# Mutating a nanobody against Shewanella TusB

The target was the sulfurtransferase complex subunit TusB from Shewanella.

Target sequence: MILHHIQTSTMSDDALNTCLRYIHPTDSILLSSDAVNCLLQTQWQQRLANIKLFVLQDDLVARGLFERLMMLANKTASSFDIIDYSQFVEQSLLHDKVITW

Starting nanobody, numbered sequentially rather than by an antibody scheme: EVQLLESGGGEVQPGGSLRLSCAASGFTISDRVMSWYRQAPGKQREWVSTIYVDGSTEYAESVKGRFTISRDNAKNTLYLQMSSLRAEDTAVYYCAATNVRVFGGVSPSESLFYYWGQGTLVTVKP

In silico complex, binder last:
């Protein structure tokens, strides 16, 4: 069980696309930094819908996206978790390893 | 279907106590940020208290030390224990829940609570 950490925008590289080709069904994804923007796009919401997904709260707040993402999740009935750094550490310990893409 | 159903409101004398309940169905309350709000006649709805997914709690200054938010995960029920009640506590009390799990300490604004109950009236006699 691997925690896949994605930090870059889908507009800037293929990290998330590449991760999705190698991901195992029991793995999780953490979106941080500019990667948090991908959830504003319908195509990425659909591609991530069946994956255990964490989104870093501090990076949403820093980009002014917390309220927008919450409103979008309310409309789409999304099932991701918004976590802080303390819970990121906890998840890293619960997974066998962390891979940063 | 998600529902929140408040109960336990009524009339009470100043200094009295009441316990409000909010029975939730269609989701697990321990997976959500849960809050109590209240609205007095002719006033805007105001935040009262929040319980976060990790069990931590916050209170509005006007109720701190008098009100206690809690939950019973086995009964899927949120509570507000109110004591030392005052006339200014007279209001309709609502429970509310987020749609998304939020583990951090950022309190959602009122507009971000997706599910709302119908309210229960608390009247503190003058």
């Amino acid at each position: 069980m691997i925690l896949h950490h994605i930090q870059t925008s889908t507009m800037s590289d293929d990290a998330l696309n590449t991760c999705l080709r190698y991901i195992h069904p029991t793995d999780s994804i953490l979106l941080s930094s500019d990667a948090v923007n991908c959830l504003l796009q319908t195509q990425w919401q659909q591609r991530l819908a069946n994956i255990k997904l964490f989104v870093l709260q501090d990076d949403l707040v820093a980009r002014g996206l917390f309220e927008r993402l919450m409103m979008l999740a309310n409309k789409t009935a999304s099932s991701f978790d918004i976590i802080d750094y303390s819970q990121f550490v906890e998840q890293s310990l619960l997974h066998d390893k962390v891979i940063t893409w | 279907e998600v529902q929140l159903l408040e109960s336990g409101g009524g009339e009470v004398q100043p200094g009295g106590s009441l316990r409000l309940s909010c029975a939730a169905s269609g989701f697990t309350i321990s997976d959500r940020v849960m809050s109590w709000y209240r609205q007095a006649p002719g006033k805007q709805r105001e935040w009262v208290s929040t319980i976060y997914v990790d069990g931590s709690t916050e209170y509005a200054e006007s109720v701190k030390g008098r009100f206690t938010i809690s939950r019973d995960n086995a009964k899927n029920t949120l509570y507000l224990q109110m004591s030392s009640l005052r006339a200014e506590d007279t209001a309709v009390y609502y429970c509310a829940a987020t749609n998304v799990r939020v583990f951090g300490g950022v309190s959602p604004s009122e507009s971000l609570f997706y599910y709302w109950g119908q309210g229960t009236l608390v009247t503190v006699k003058p």

All structures and judgments of binding here came from computation, not experiment.

## 1. S109I and Y114K

The first candidate changed two residues in the binder's CDR3 loop: S109, which grazed target E67, and Y114, which rested against target N74. Predicted affinity was far higher than at the start, making this the running best.

I109 still only grazed E67, while K114 stayed against N74 and added a hydrogen bond to its backbone. Binder G105 gained a backbone hydrogen bond to target Q57, binder S111 took over from L112 in bonding to N74, and binder V106 left target Q57 and F66. The added bonds may have helped, but neither mutation could be credited alone.

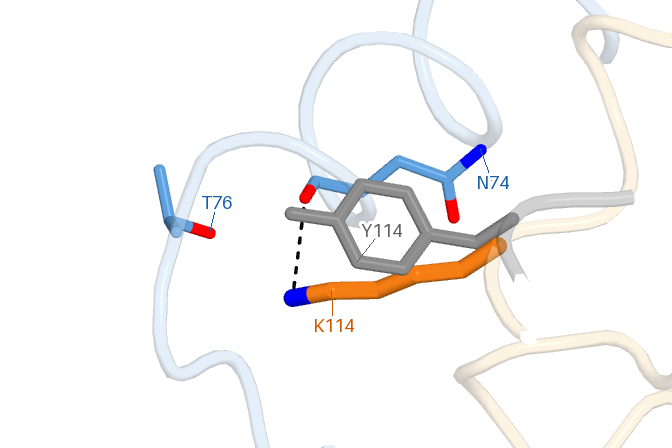
Binder Y114K is shown near target N74 and T76, with the old side chain gray, the new one orange and target residues blue. The close-ups each come from a single predicted structure, whose polar contacts are dashed; the discussion ignores those that don't recur across predictions.

## 2. V102Q

Glutamine replaced binder V102, which nestled against target F66, M70 and I82. By the model, this candidate was far less likely to bind, and it was dropped. No reliable pose emerged. A polar amide probably suited this hydrophobic patch poorly, since burial would cost it hydrogen bonds to water.

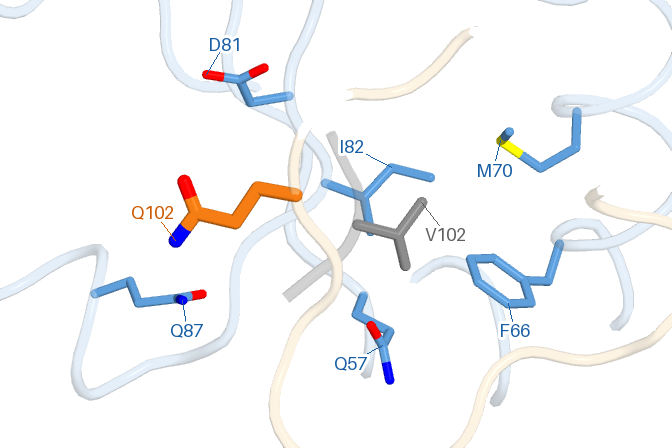
Binder V102Q appears among target residues including F66, M70 and I82.

## 3. I109R

Binder I109, in only marginal contact with target E67, became arginine. The candidate underperformed the running best in silico, so isoleucine stayed.

R109 lay against E67 and formed a salt bridge with it, and binder S111 gained contact with target M71. These gains did not explain the result, although an exposed salt bridge may fail to repay the cost of desolvating its charges.

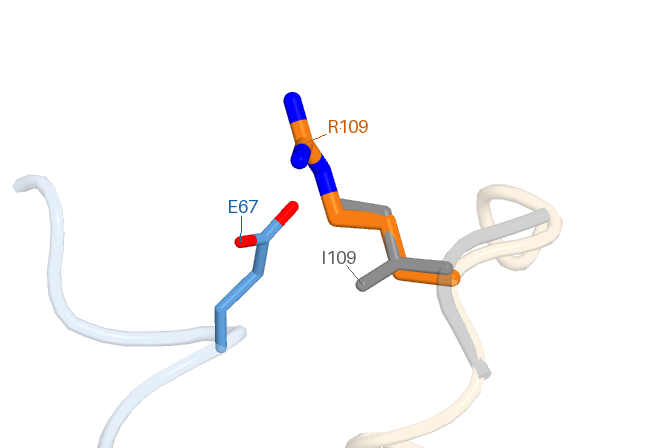
Binder I109R is drawn with target E67.

## 4. G105R

Arginine was next placed at binder G105, whose backbone hydrogen-bonded to target Q57. Predicted affinity rose, and the mutation joined the running best. R105 kept that bond and added no contact, leaving the gain unexplained. One possibility was that replacing glycine restricted the loop's motion.

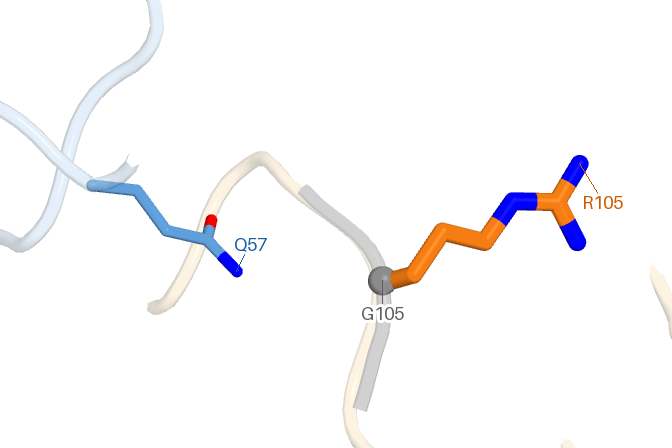
The close-up shows binder G105R and target Q57.

## 5. N99T

Binder N99, which hydrogen-bonded to the backbone of target A73, was changed to threonine. The model judged binding less likely, and the running best stood.

T99 instead touched and hydrogen-bonded to target N74. Threonine branches close to the main chain, and that bulk may have fitted awkwardly beside the end of the target helix.

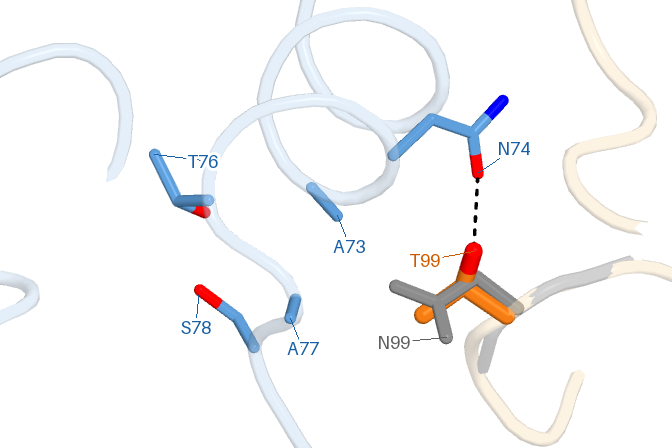
Binder N99T is shown with target A73, N74, T76, A77 and S78.

## 6. V100G and F103P

Two binder residues changed together. V100 had contacted target M70 and F80, while F103 had lain against target D81, I83 and Q87 and shared a backbone hydrogen bond with I82. The pair underperformed by a wide margin in silico and was discarded.

The model could not place this binder with confidence. Glycine removed a hydrophobic side chain, and proline removed both an aromatic ring and a backbone hydrogen-bond donor. Either change could have been responsible.

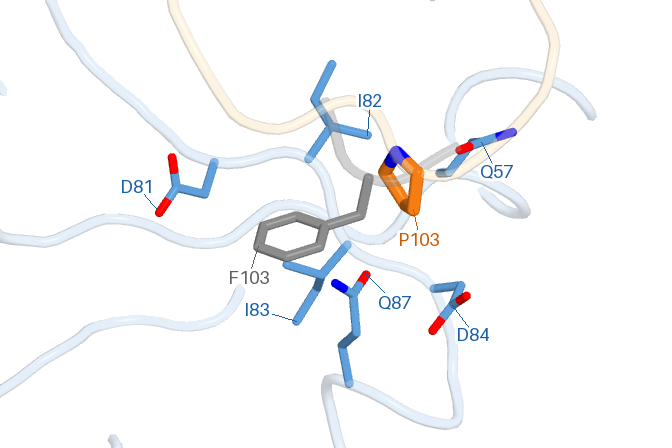
Binder F103P appears with target residues including D81, I82, I83 and Q87.

## 7. R101Y and F103W

This candidate put tyrosine at binder R101 and tryptophan at binder F103. The arginine had touched and salt-bridged target D81, close to the like charge of target K52, and the phenylalanine had covered target D81, I83 and Q87. Predicted affinity was lower, and neither mutation was kept.

Both backbone bonds to target I82 survived. Y101 contacted D81 and I83 and hydrogen-bonded to Q87, while W103 contacted target D84 and Q87 and hydrogen-bonded to D84. The new bonds apparently did not offset the lost salt bridge, the shifted ring, or both.

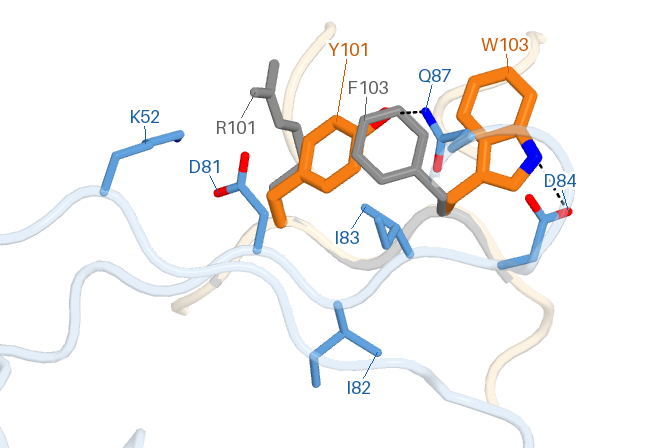
Binder R101Y and F103W are drawn with target K52, D81, I82, I83, D84 and Q87.

## 8. N99S

Serine took the place of binder N99, the partner of target A73's backbone. The candidate was about as likely to bind, by the model, and asparagine was retained.

S99 hydrogen-bonded to target N74, as threonine had. Switching partners thus seemed tolerable, which pointed to threonine's extra methyl group as its likely handicap.

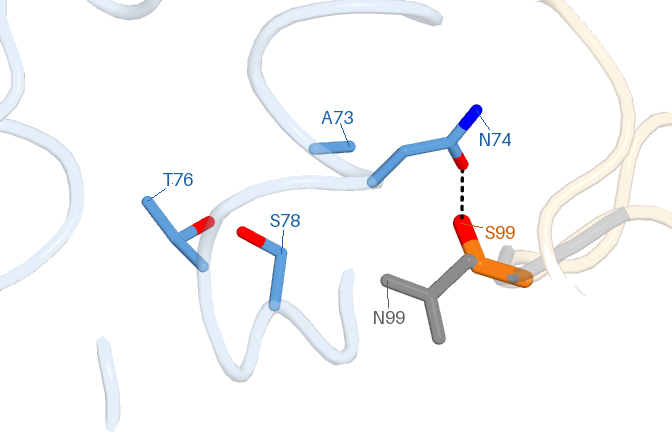
Binder N99S is shown beside target A73, N74, T76 and S78.

## 9. F103Y

This mutation added a hydroxyl to binder F103, the ring lying on target D81, I83 and Q87. Predicted affinity was essentially unchanged, and so the running best kept phenylalanine. Y103 preserved all three contacts and the backbone bond to target I82, suggesting that the ring did the work and the hydroxyl was merely accommodated.

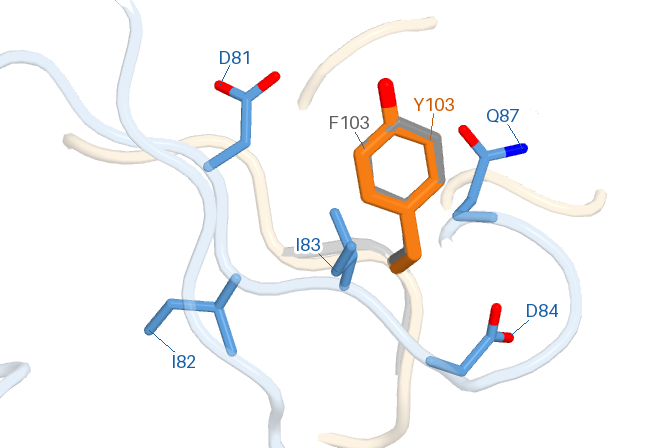
Target D81, I82, I83, D84 and Q87 are shown around binder F103Y.

## 10. F103L

Leucine then replaced the same binder ring over target D81, I83 and Q87. In silico, the candidate underperformed and was set aside.

L103 held on to I83, Q87 and the backbone bond to target I82, but no longer reached D81. Binder R101 also ceased to lie near target K52. A smaller aliphatic side chain probably covered the target strand less well than a flat ring.

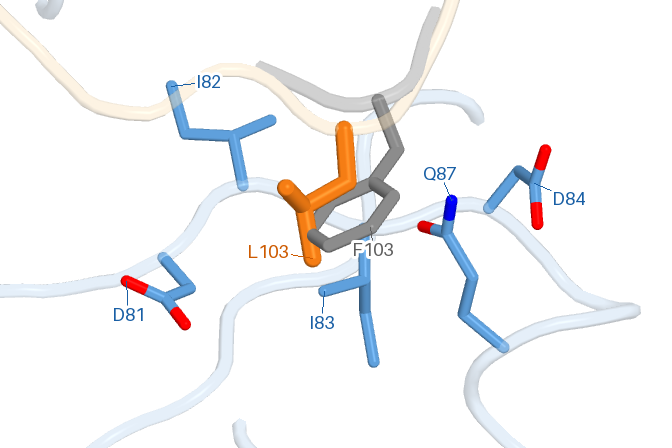
Binder F103L appears with target D81, I82, I83, D84 and Q87.

## 11. S111V

Binder S111, whose backbone hydrogen-bonded to target N74, became valine. Binding was less likely by the model, so serine remained.

V111 made no persistent contact with the target, although binder V106 gained one with target F66. Because the lost bond involved the binder's main chain, the branched valine may have acted by altering the loop's shape.

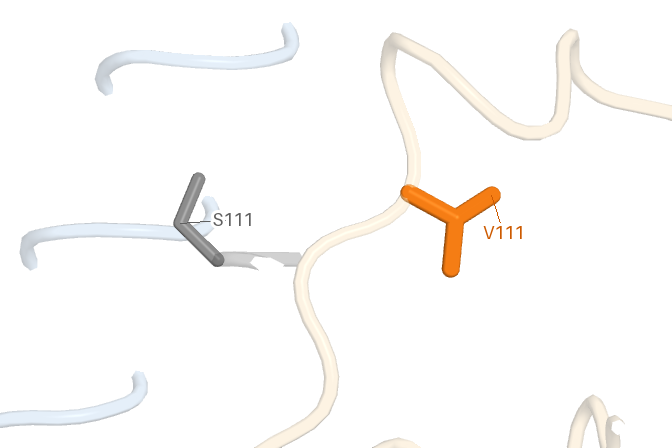
Binder S111V is shown with the old binder laid onto the new pose and no target residue close enough to draw.

## 12. V102P and R105L

Proline replaced binder V102, which touched target F66, M70 and I82, and leucine replaced binder R105, whose backbone bonded to target Q57. Predicted affinity fell sharply, and the running best was unchanged.

No dependable bound arrangement was found. Proline might have distorted the backbone between the two binder residues bonded to I82, but its effect could not be separated from leucine's.

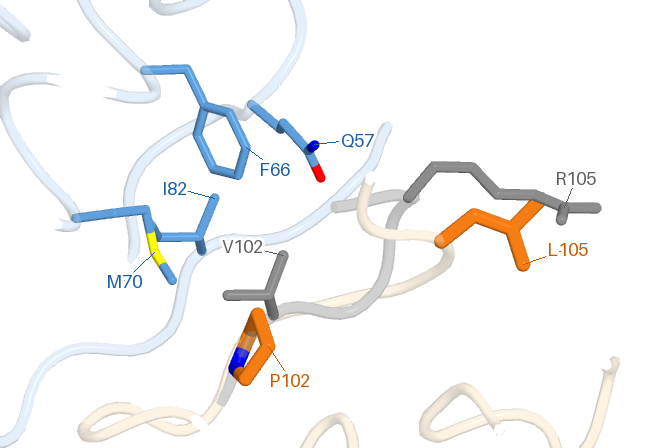
Binder V102P and R105L are laid onto the earlier design's pose, with target Q57, F66, M70 and I82.

## 13. R101W

Binder R101, the salt-bridge partner of target D81, was mutated alone to tryptophan. The model rated this candidate much less likely to bind, and it was not pursued. Its pose was too uncertain to assign contacts. The indole could not pair with the aspartate's charge, and its rigid bulk may also have fitted poorly.

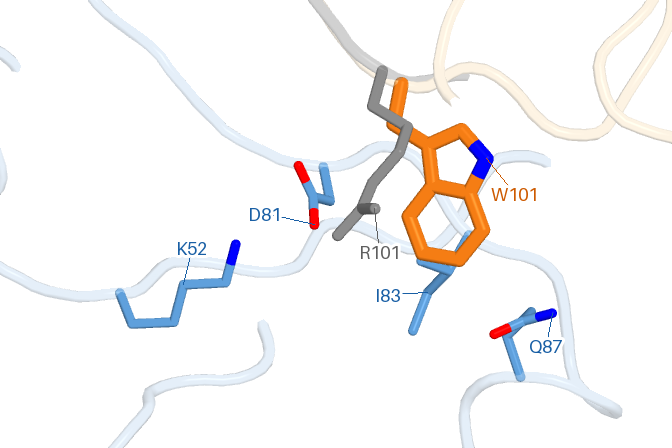
Binder R101W is drawn with target K52, D81, I83 and Q87.

## 14. G104Q

Glutamine was introduced at binder G104, which made a backbone hydrogen bond to target Q57. The candidate greatly underperformed in silico, and glycine stayed.

The model settled on no convincing pose. Unlike its neighbour at 105, this position may have lacked room for a side chain or required backbone angles that glycine adopts most easily.

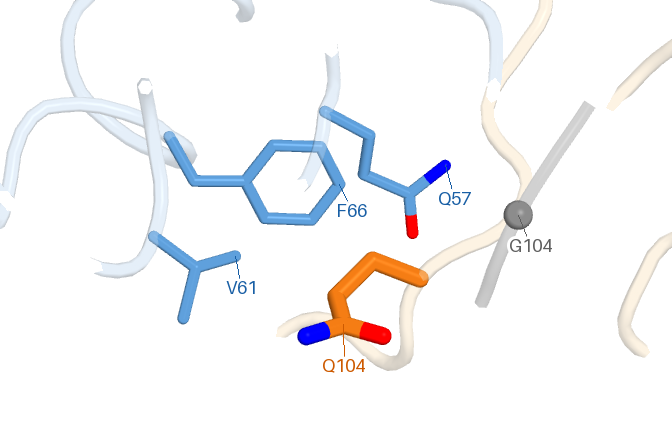
Binder G104Q appears with target Q57, V61 and F66.

## 15. R101G

This mutation removed the side chain of binder R101, which paired with target D81 near target K52. Predicted affinity was far lower, so arginine was kept.

G101 retained only the backbone bond to target I82. Arginine's salt bridge and packing seemed to outweigh any repulsion from K52, and glycine may also have loosened the loop.

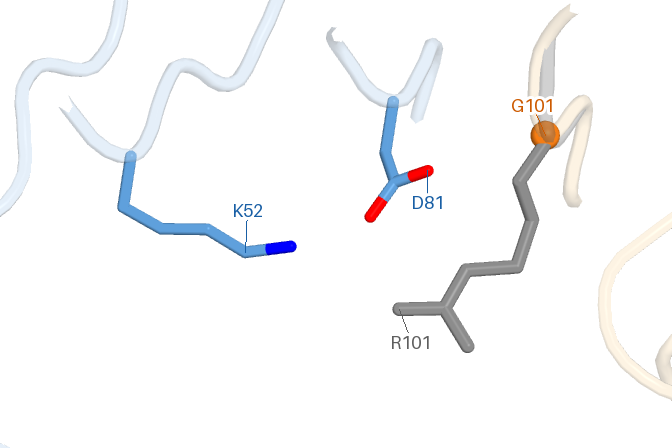
The close-up shows binder R101G with target K52 and D81.

## 16. N99K

Lysine replaced binder N99, which bonded to the backbone of target A73. By the model, this candidate was more likely to bind, and it became the running best.

K99 hydrogen-bonded to the backbones of both A73 and target T76, and binder V100 gained contact with target I82. The longer side chain probably reached better to where the target helix gave way to a loop.

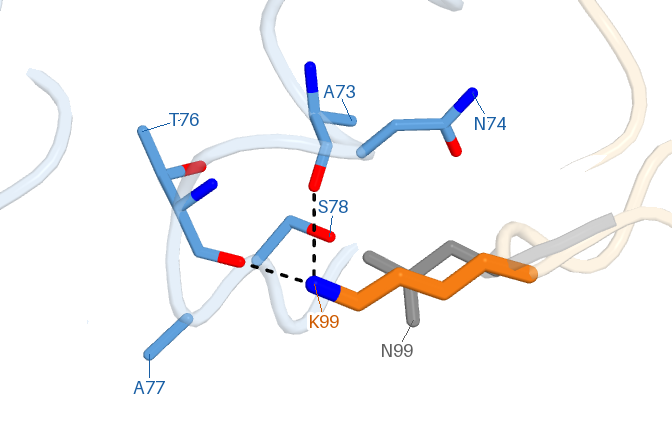
Binder N99K is shown with target A73, N74, T76, A77 and S78.

## 17. F103K

Binder F103, lying over target D81, I83 and Q87, became lysine. The candidate fell far short of the running best in silico and was rejected.

K103 touched only Q87, and even the backbone bond to target I82 disappeared. A flexible, charged chain apparently could not supply the nonpolar surface that held this segment against the strand.

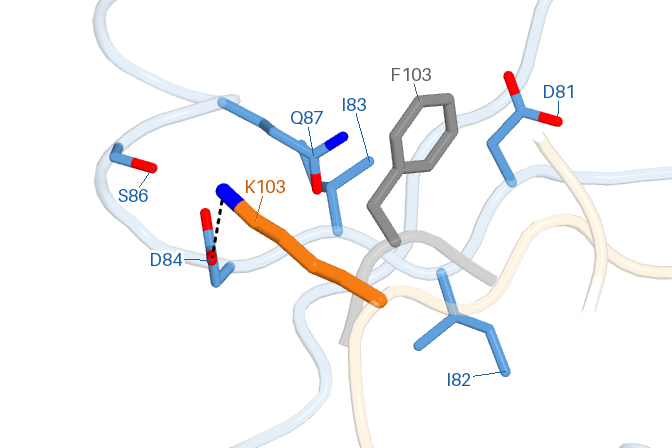
Binder F103K appears with target residues including D81, I82, I83 and Q87.

## 18. K99M

Methionine replaced binder K99, which bonded to the backbones of target A73 and T76. Predicted affinity held about level, and lysine was retained.

M99 traded those bonds for packing against target A73, N74 and A77, while binder S111 lost contact with target M71. Reach therefore seemed to matter more than charge, with packing able to stand in for hydrogen bonds.

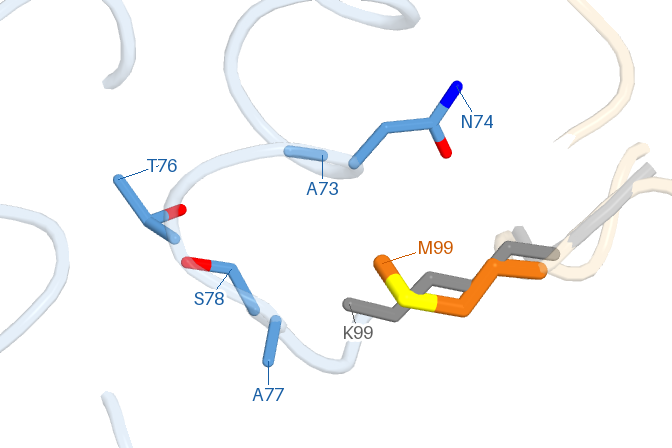
Binder K99M is drawn beside target A73, N74, T76, A77 and S78.

## What the predictions favored

The best design was candidate 16, which carried N99K, G105R, S109I and Y114K. Its interface was modelled with confidence, and its predicted affinity was far higher than that of the starting nanobody.

Final sequence: EVQLLESGGGEVQPGGSLRLSCAASGFTISDRVMSWYRQAPGKQREWVSTIYVDGSTEYAESVKGRFTISRDNAKNTLYLQMSSLRAEDTAVYYCAATKVRVFGRVSPIESLFKYWGQGTLVTVKP

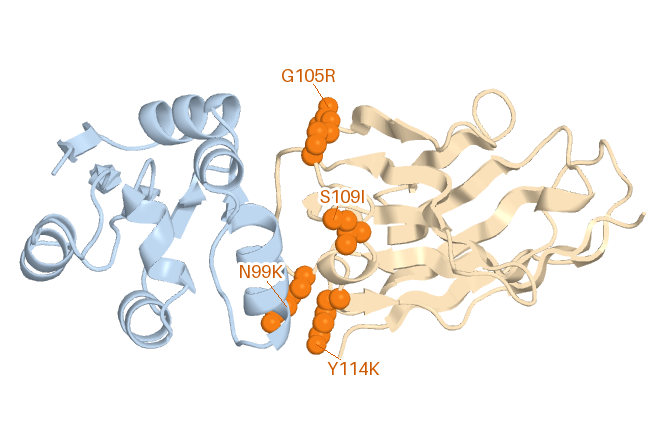
The final complex is shown with the target pale blue, the binder pale orange and side chains that differ from the start as orange spheres.

CDR3 carried the interface, with binder residues 100 to 103 running along the target's D81–I83 strand. The predictions favored compact hydrophobic residues at binder 100 and 102, facing the patch formed by target F66, M70, F80 and I82. They favored arginine at 101, opposite target D81, and phenylalanine or tyrosine at 103, with both positions bonded to the backbone of I82.

Around this core, the model preferred a binder with a long side chain at 99, glycine at 104, arginine at 105 and serine at 111. I109 and K114 were favored as a pair. Binder T98, V106 and L112 added packing against the target helix but were never varied.

The predictions argued against a polar amide at binder 102, losing the arginine at 101, a non-aromatic residue at 103, glutamine at 104, and β-branched residues at 99 or 111. They also disfavored arginine at 109, where an extra salt bridge came with lower predicted affinity.